Designing a minibinder against a DUF6950 domain-containing protein

The target was a DUF6950 domain-containing protein, or possibly one domain of it. Its binding site combined strands with neighbouring loops.

Target sequence: MGLDSALLSFLAAQERKNWDPATLNCMLFPAAWAIWLGHRDPVENWRGAFASEAEYLAIVRAAGGCVPLMEAAAARINARALAVPVCGAVGVIGSPNNPERQFGAIFDGSRWLVRFTNRIGSMAARPLAIWSI

Starting minibinder, 64 residues: SRINYSKKEIKKIKKKIKKIIKKGKKKGDSAEDILFYFEAFIHEVNSTDEQEKELMKYYDKEYN

Computed backbone of the complex, before any changes:
Amino acid sequence: MGLDSALLSFLAAQERKNWDPATLNCMLFPAAWAIWLGHRDPVENWRGAFASEAEYLAIVRAAGGCVPLMEAAAARINARALAVPVCGAVGVIGSPNNPERQFGAIFDGSRWLVRFTNRIGSMAARPLAIWSI
Amino acid sequence: SRINYSKKEIKKIKKKIKKIIKKGKKKGDSAEDILFYFEAFIHEVNSTDEQEKELMKYYDKEYN
């Protein structure tokens, strides 16, 4: 079973989950994919640190955006930074200057997938940072 | 599960789309950034496919 099949299975499983504020932030959706692939939890230290969107945004703002947070999470599982995405890569997409407009995402081979409240959606956006996992 | 909005609700959603475009253009945001804000918004709306097509057509028309 190839990486494409694993990603499709993961996405199907995510679609069946109820809404969860923690799965909507820039780290939890990519982290769930990393765990699905067999990695240790890259965001273990941040679980319970944000019970609301307001707490999440405060943490993102204090870190200087989603990229520094994702760098820290990626380091915990020794993920390698990439210049060009491949299928199954994770990244941060959105506005470089507005942390409220940044999302953690998974590359499906063509577009960046983001978890929203009730669905996973694809976005036409440039990545700010990319990692292989 | 997708939401099938009433006509009144769709009208309110279109007003929000218009505001997204207006504010982005006023701030000097690029077309790409405004599209990003719109796409994030429309995914959270989570309407039926038919209504989503209608809203995307509205965005294209309103943006120019």

All structures and outcomes here came from computational prediction, and none was measured in an experiment.

The starting binder met the target mainly through its second helix. This lay against a surface that included the target's nonpolar F103, F116 and M123 and its positively charged R101, R119 and R126. Each candidate was made from, and compared with, the best design so far, called the incumbent.

1. The substitution R2→T replaced a binder loop arginine that sat near the target's R119, another positive charge. Predicted binding moved upward relative to the starting design, and this candidate became the incumbent. T2 only grazed R119, so the gain probably came from relieving repulsion, even though the binder's K23 now approached the target's similarly charged R101.

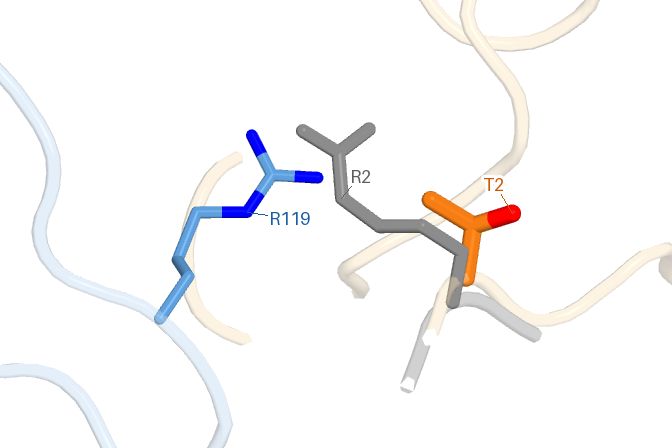
R2→T beside target R119, with the old side chain gray, the new one orange and target residues blue. Each close-up shows one of several predicted models, with close polar atoms joined by dashes; a bond that most other predictions lack is treated as absent in the text.

2. Y37→D and E39→Q changed second-helix residues that had rested against the target, Y37 on S95 and R101, and E39 on M123. The pair greatly helped modelled binding, and both were carried forward. D37 formed a salt bridge with R101, while Q39 kept M123, reached target A124 and hydrogen-bonded to its backbone. Binder D33 also paired with R101. Charge matching and the amide's ability to donate a hydrogen bond were both plausible contributors, but their shares could not be separated.

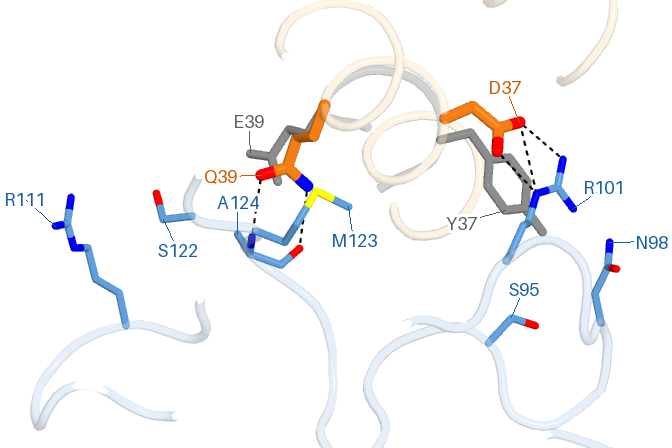
Y37→D and E39→Q with target residues including S95, R101, M123 and A124.

3. H43→N altered a second-helix histidine that touched target F116, R119 and G121 and hydrogen-bonded to R119 and the S122 backbone. The predicted interaction was essentially undisturbed, and the incumbent stayed. N43 lost G121 but preserved the hydrogen bonds, suggesting that a smaller polar group could do much of the ring's work.

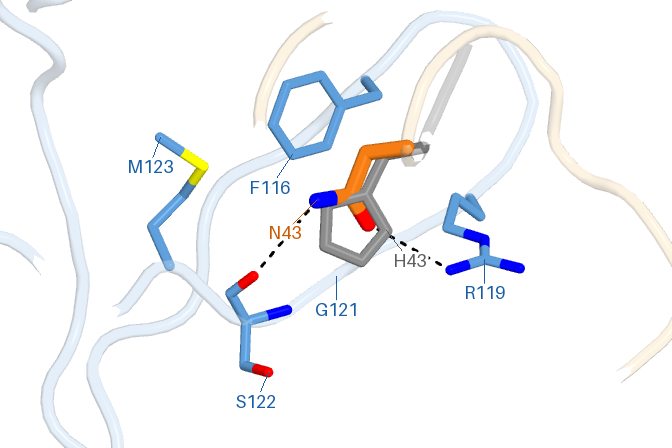
H43→N near target F116, R119, G121 and S122.

4. D33→E and F36→D came together in the second helix. D33 had paired with target R101, while F36 had nestled among target G94, R101, Q102, F103, M123 and A125. In the model, binding fell below the incumbent's. E33 traded R101 for a hydrogen bond to target S95, and D36 made only glancing contact. Lost aromatic packing and the lost salt bridge were both possible causes.

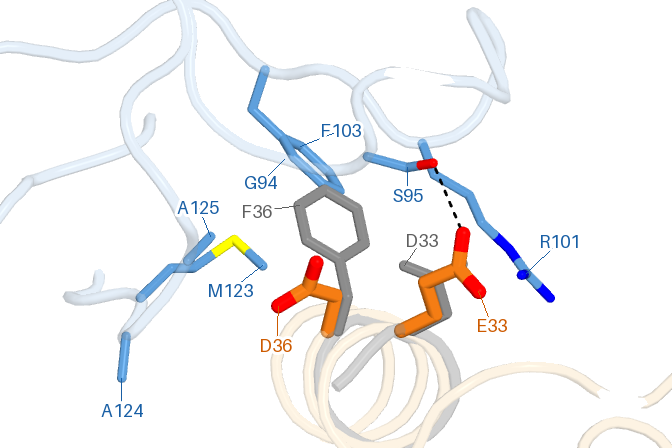
D33→E and F36→D with target G94, S95, R101, F103 and M123.

5. H43→F put a nonpolar ring where the binder's histidine had hydrogen-bonded to target R119 and S122. This hurt predicted binding. F43 touched a broader stretch of the target, including M123, but formed no hydrogen bonds, and binder N46 lost its bond to R119 too. Given that asparagine had been tolerated, polar bonding seemed to matter more here than extra packing.

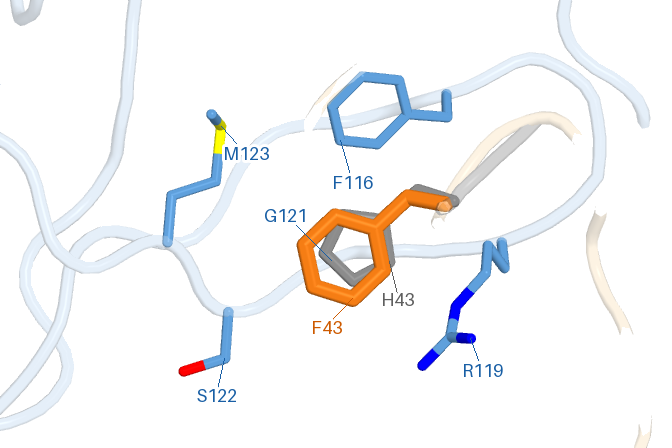
H43→F beside target F116, R119, S122 and M123.

6. D29→W replaced a binder loop aspartate that formed a salt bridge with target R101. The computed interaction was severely undermined. W29 settled against target N98 instead, and binder D33 also lost its hold on R101. The bulky neutral ring probably disrupted the cluster of negative charge around that arginine.

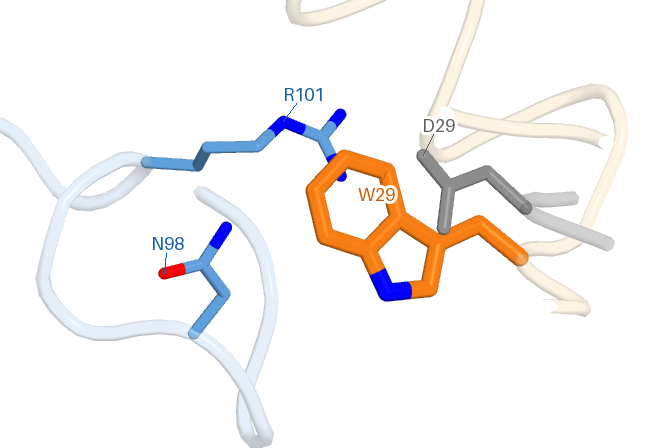
D29→W with target N98 and R101.

7. F36→E introduced a charge where the binder's phenyl ring had covered the target patch around G94, F103 and M123. Predicted binding dropped far below the incumbent's. E36 retained target G94, M123 and A125 and gained a salt bridge to R126, but lost R101, Q102 and F103. The new charge pair apparently could not repay the loss of the ring's packing.

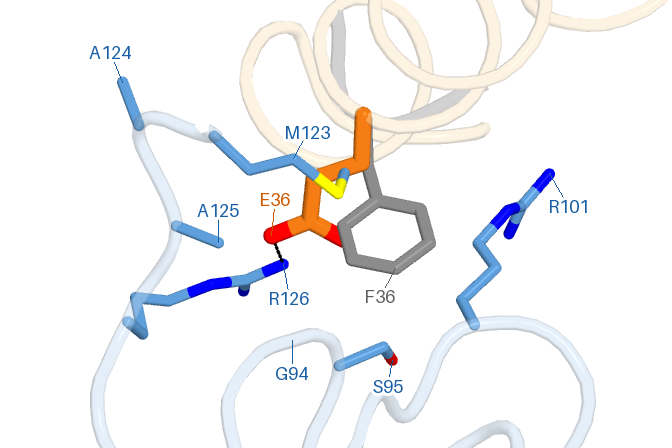
F36→E among target G94, R101, M123, A125 and R126.

8. E44→W in the second helix was combined with S47→T in the following loop. E44 had touched target F116 and T117, hydrogen-bonding to the latter's side chain and backbone, while S47 made a backbone hydrogen bond with target R119. The pair badly hurt modelled binding. T47 kept its bond, whereas W44 merely brushed target N118. The contacts pointed toward position 44, although this candidate did not isolate it.

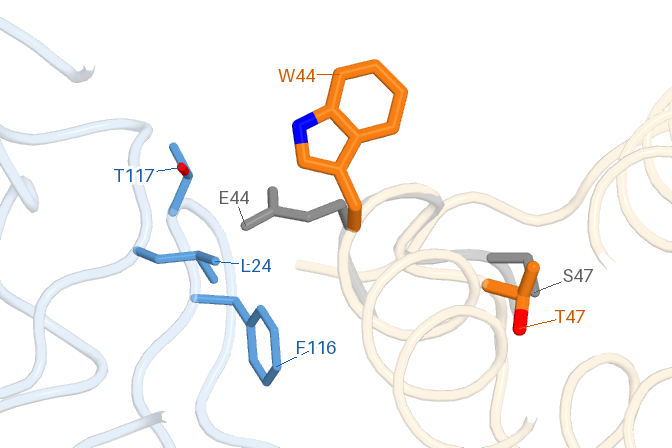
E44→W and S47→T with target L24, F116 and T117.

9. E52→D shortened the third-helix acid that paired with target R119. The predicted interaction was left about as it was, so the incumbent kept E52. D52 still formed the salt bridge, suggesting that either length of side chain could deliver the charge.

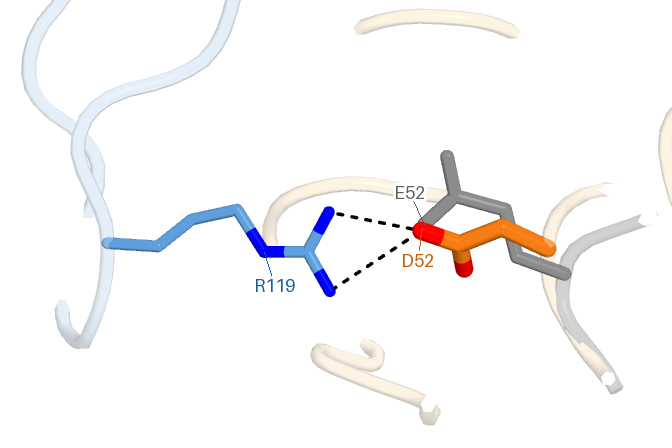
E52→D beside target R119.

10. A40→W and E44→L changed successive turns of the second helix, where A40 touched target F103 and E44 engaged target F116 and T117. According to the model, binding moved sharply downward. W40 spread across target F103, V114, F116 and M123, but binder F36 lost its contacts with target Q102 and F103. L44 kept only F116. Crowding by tryptophan, the missing T117 hydrogen bonds, or both could have been responsible.

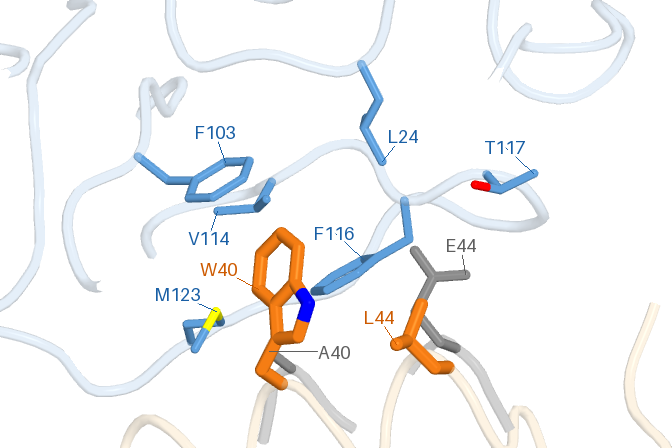
A40→W and E44→L with target F103, V114, F116, T117 and M123.

11. F36→W enlarged the binder ring lying on the target's F103 patch, and D37→Q neutralized a salt-bridge partner of target R101. Together they did great harm to predicted binding. W36 retained only target G94, F103 and M123, while Q37 held R101 through packing and a hydrogen bond. A poorer ring fit and weaker electrostatic attraction were both reasonable explanations.

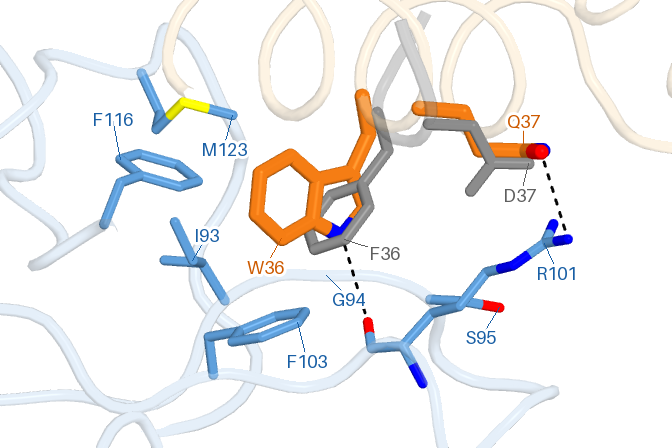
F36→W and D37→Q with target G94, R101, F103 and M123.

12. N46→R replaced a binder loop asparagine that hydrogen-bonded to target R119. The modelled interaction was greatly weakened. R46 lay against target N118, and R119 lost its hydrogen bonds with binder H43 and S47 as well. Placing a long, positive side chain near the arginine probably upset the surrounding polar network.

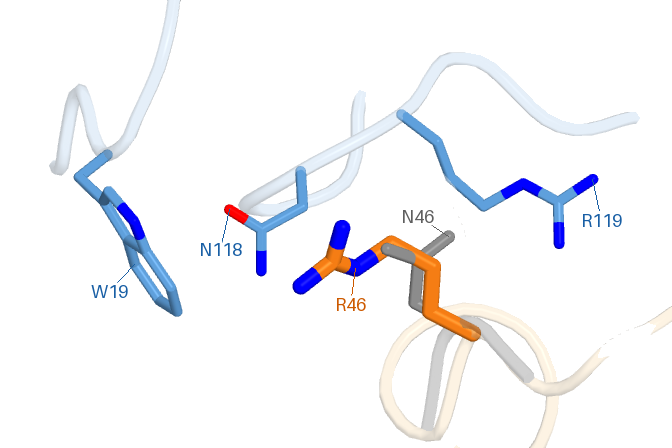
N46→R near target W19, N118 and R119.

13. F36→L removed the binder's ring from the target's F103 patch, while Q39→E restored the original acid at a position touching target M123 and A124. Computed binding declined relative to the incumbent. L36 touched only target G94, S95 and A125, whereas E39 preserved the glutamine's contacts, including the backbone hydrogen bond. That bond therefore did not appear to require an amide side chain. Reduced packing was the more visible explanation, but the added charge could also have mattered.

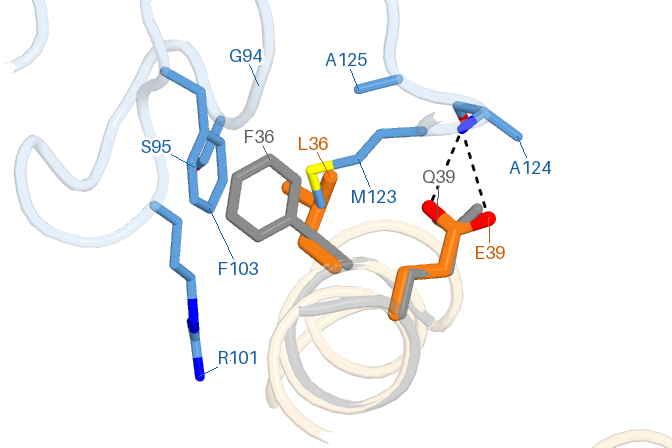
F36→L and Q39→E with target G94, S95, F103, M123, A124 and A125.

14. F36→M put a flexible nonpolar chain in place of the binder ring that spanned target G94, Q102, F103 and their neighbours. This proved harmful to predicted binding. M36 covered much of the patch but missed Q102 and F103, and binder A40 also lost F103. Hydrophobicity alone seemed insufficient without phenylalanine's flat shape.

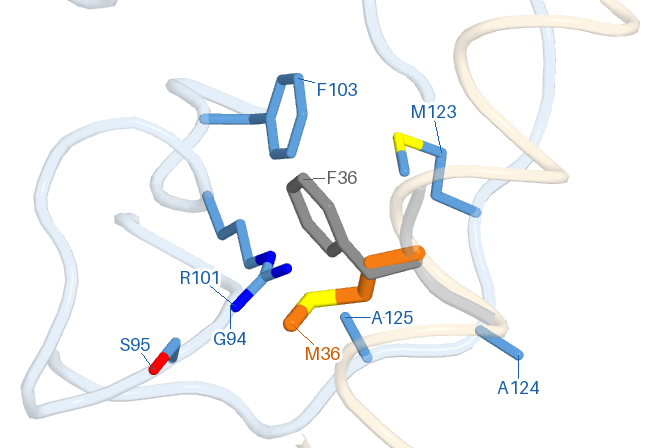
F36→M among target G94, R101, F103, M123 and A125.

15. F36→Y added a hydroxyl to the binder ring that touched target F103, and N46→S shortened a hydrogen-bond partner of target R119. The predicted interaction was heavily undermined. Y36 bonded to the backbone of target R126 but left Q102 and F103. S46 made a backbone hydrogen bond with R119, while binder H43 lost its bond to that arginine. Either disturbed region could have accounted for the decline.

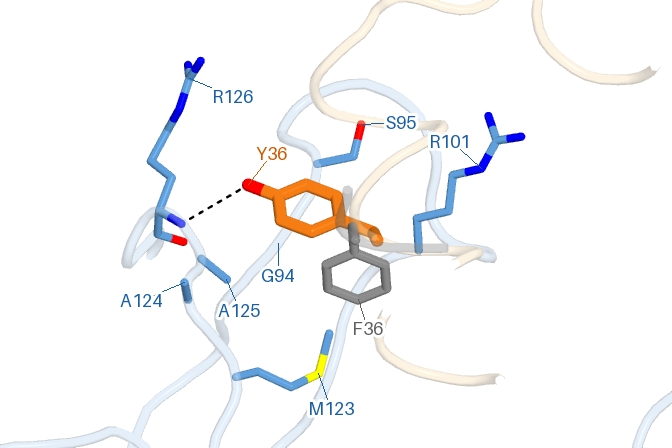
F36→Y with target G94, R101, M123, A125 and R126.

16. D33→E lengthened a binder acid paired with target R101, and E44→K reversed the charge of the residue bonded to target T117. Modelled binding fell steeply from the incumbent's. E33 found no stable partner, and K44 touched only target F116. The loss of polar contacts at both positions probably mattered, though neither substitution could be blamed separately.

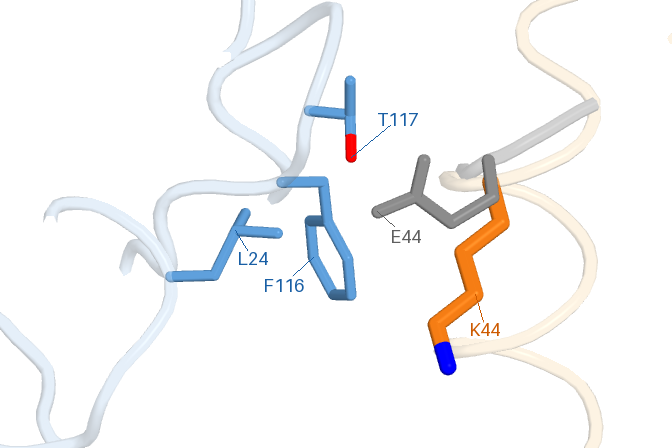
E44→K near target L24, F116 and T117.

17. F36→D, this time alone, replaced the binder ring on the target's F103 patch with a short acid. It hurt predicted binding severely. D36 formed a salt bridge with target R126 but gave up all the ring's packing, the likely cause. The decline had been milder when D33→E accompanied it in candidate 4, a difference the contacts did not clearly explain.

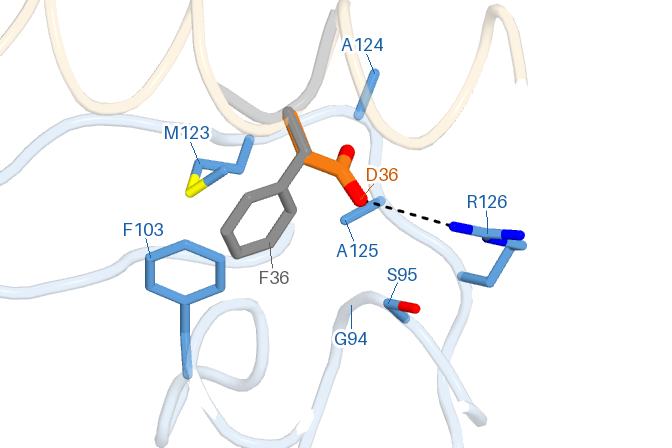
F36→D with target G94, F103, M123 and R126.

18. D29→F removed a binder loop charge paired with target R101, and Q39→I replaced the glutamine that touched target M123 and bonded to the A124 backbone. The computed interaction was much weaker as a result. F29 lay against R101 without a salt bridge, and I39 kept only M123. Nonpolar contact apparently failed to replace the polar interactions, although the cost of each substitution remained unknown.

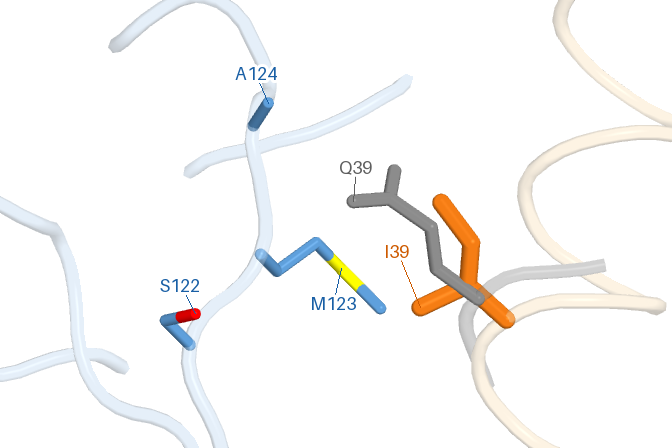
Q39→I beside target S122, M123 and A124.

19. E44→W, now by itself, replaced the binder glutamate that rested on target F116 and hydrogen-bonded to T117. Predicted binding moved far downward. W44 lost those contacts and only skimmed target N118. This substitution was thus sufficient for a decline like that of candidate 8, probably because tryptophan could not take over the carboxylate's role as a hydrogen-bond acceptor.

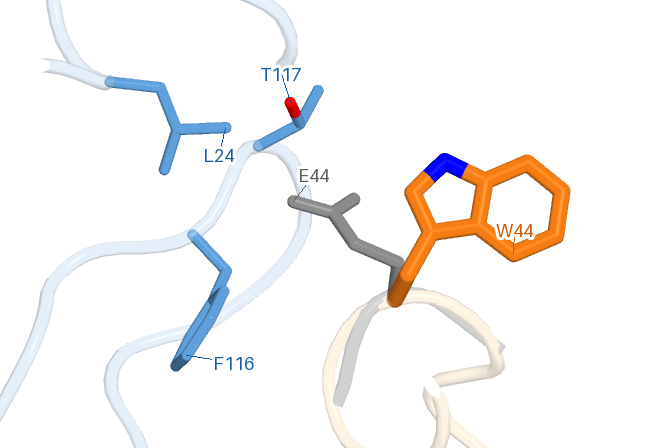
E44→W with target L24, F116 and T117.

The best design overall was candidate 2, carrying R2→T, Y37→D and E39→Q. Its predicted binding was far better than the starting design's, and its interface was modelled with confidence.

Final sequence: STINYSKKEIKKIKKKIKKIIKKGKKKGDSAEDILFDFQAFIHEVNSTDEQEKELMKYYDKEYN

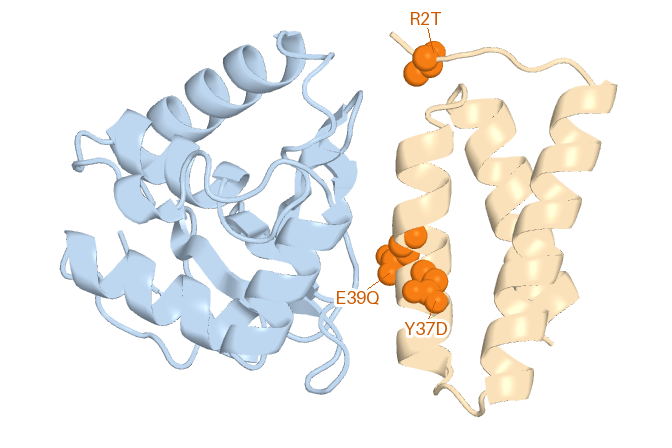
The whole final complex, with the target pale blue, the binder pale orange and the side chains that differ from the start as orange spheres.

The predictions favored a helix with a closely fitted nonpolar centre and polar contacts on either side. At the centre, they preferred phenylalanine at binder position 36, against target G94, F103 and M123. Acids and methionine were worse there, as were the paired substitutions containing leucine, tyrosine or tryptophan. Nearby, the small binder A40 touched F103, and its only enlargement came in an unfavorable pair.

Around that centre, the predictions favored negative charge facing the target's arginines. Binder D29, D33 and D37 surrounded R101, and either acid at position 52 served R119. Binder E32 paired with R126 but was never varied. The preferred design also placed Q39 against target A124, a hydrogen-bonding residue at 43 (histidine or asparagine) against target R119 and S122, and N46 and S47 beside R119. Glutamate at 44 held target T117, and every candidate that replaced it had much weaker predicted binding.

The changes to avoid, on these predictions, were placing arginine near target R119, exchanging hydrogen-bonding or salt-bridging residues for bulky nonpolar ones, and giving up the central phenylalanine's packing for a new polar contact.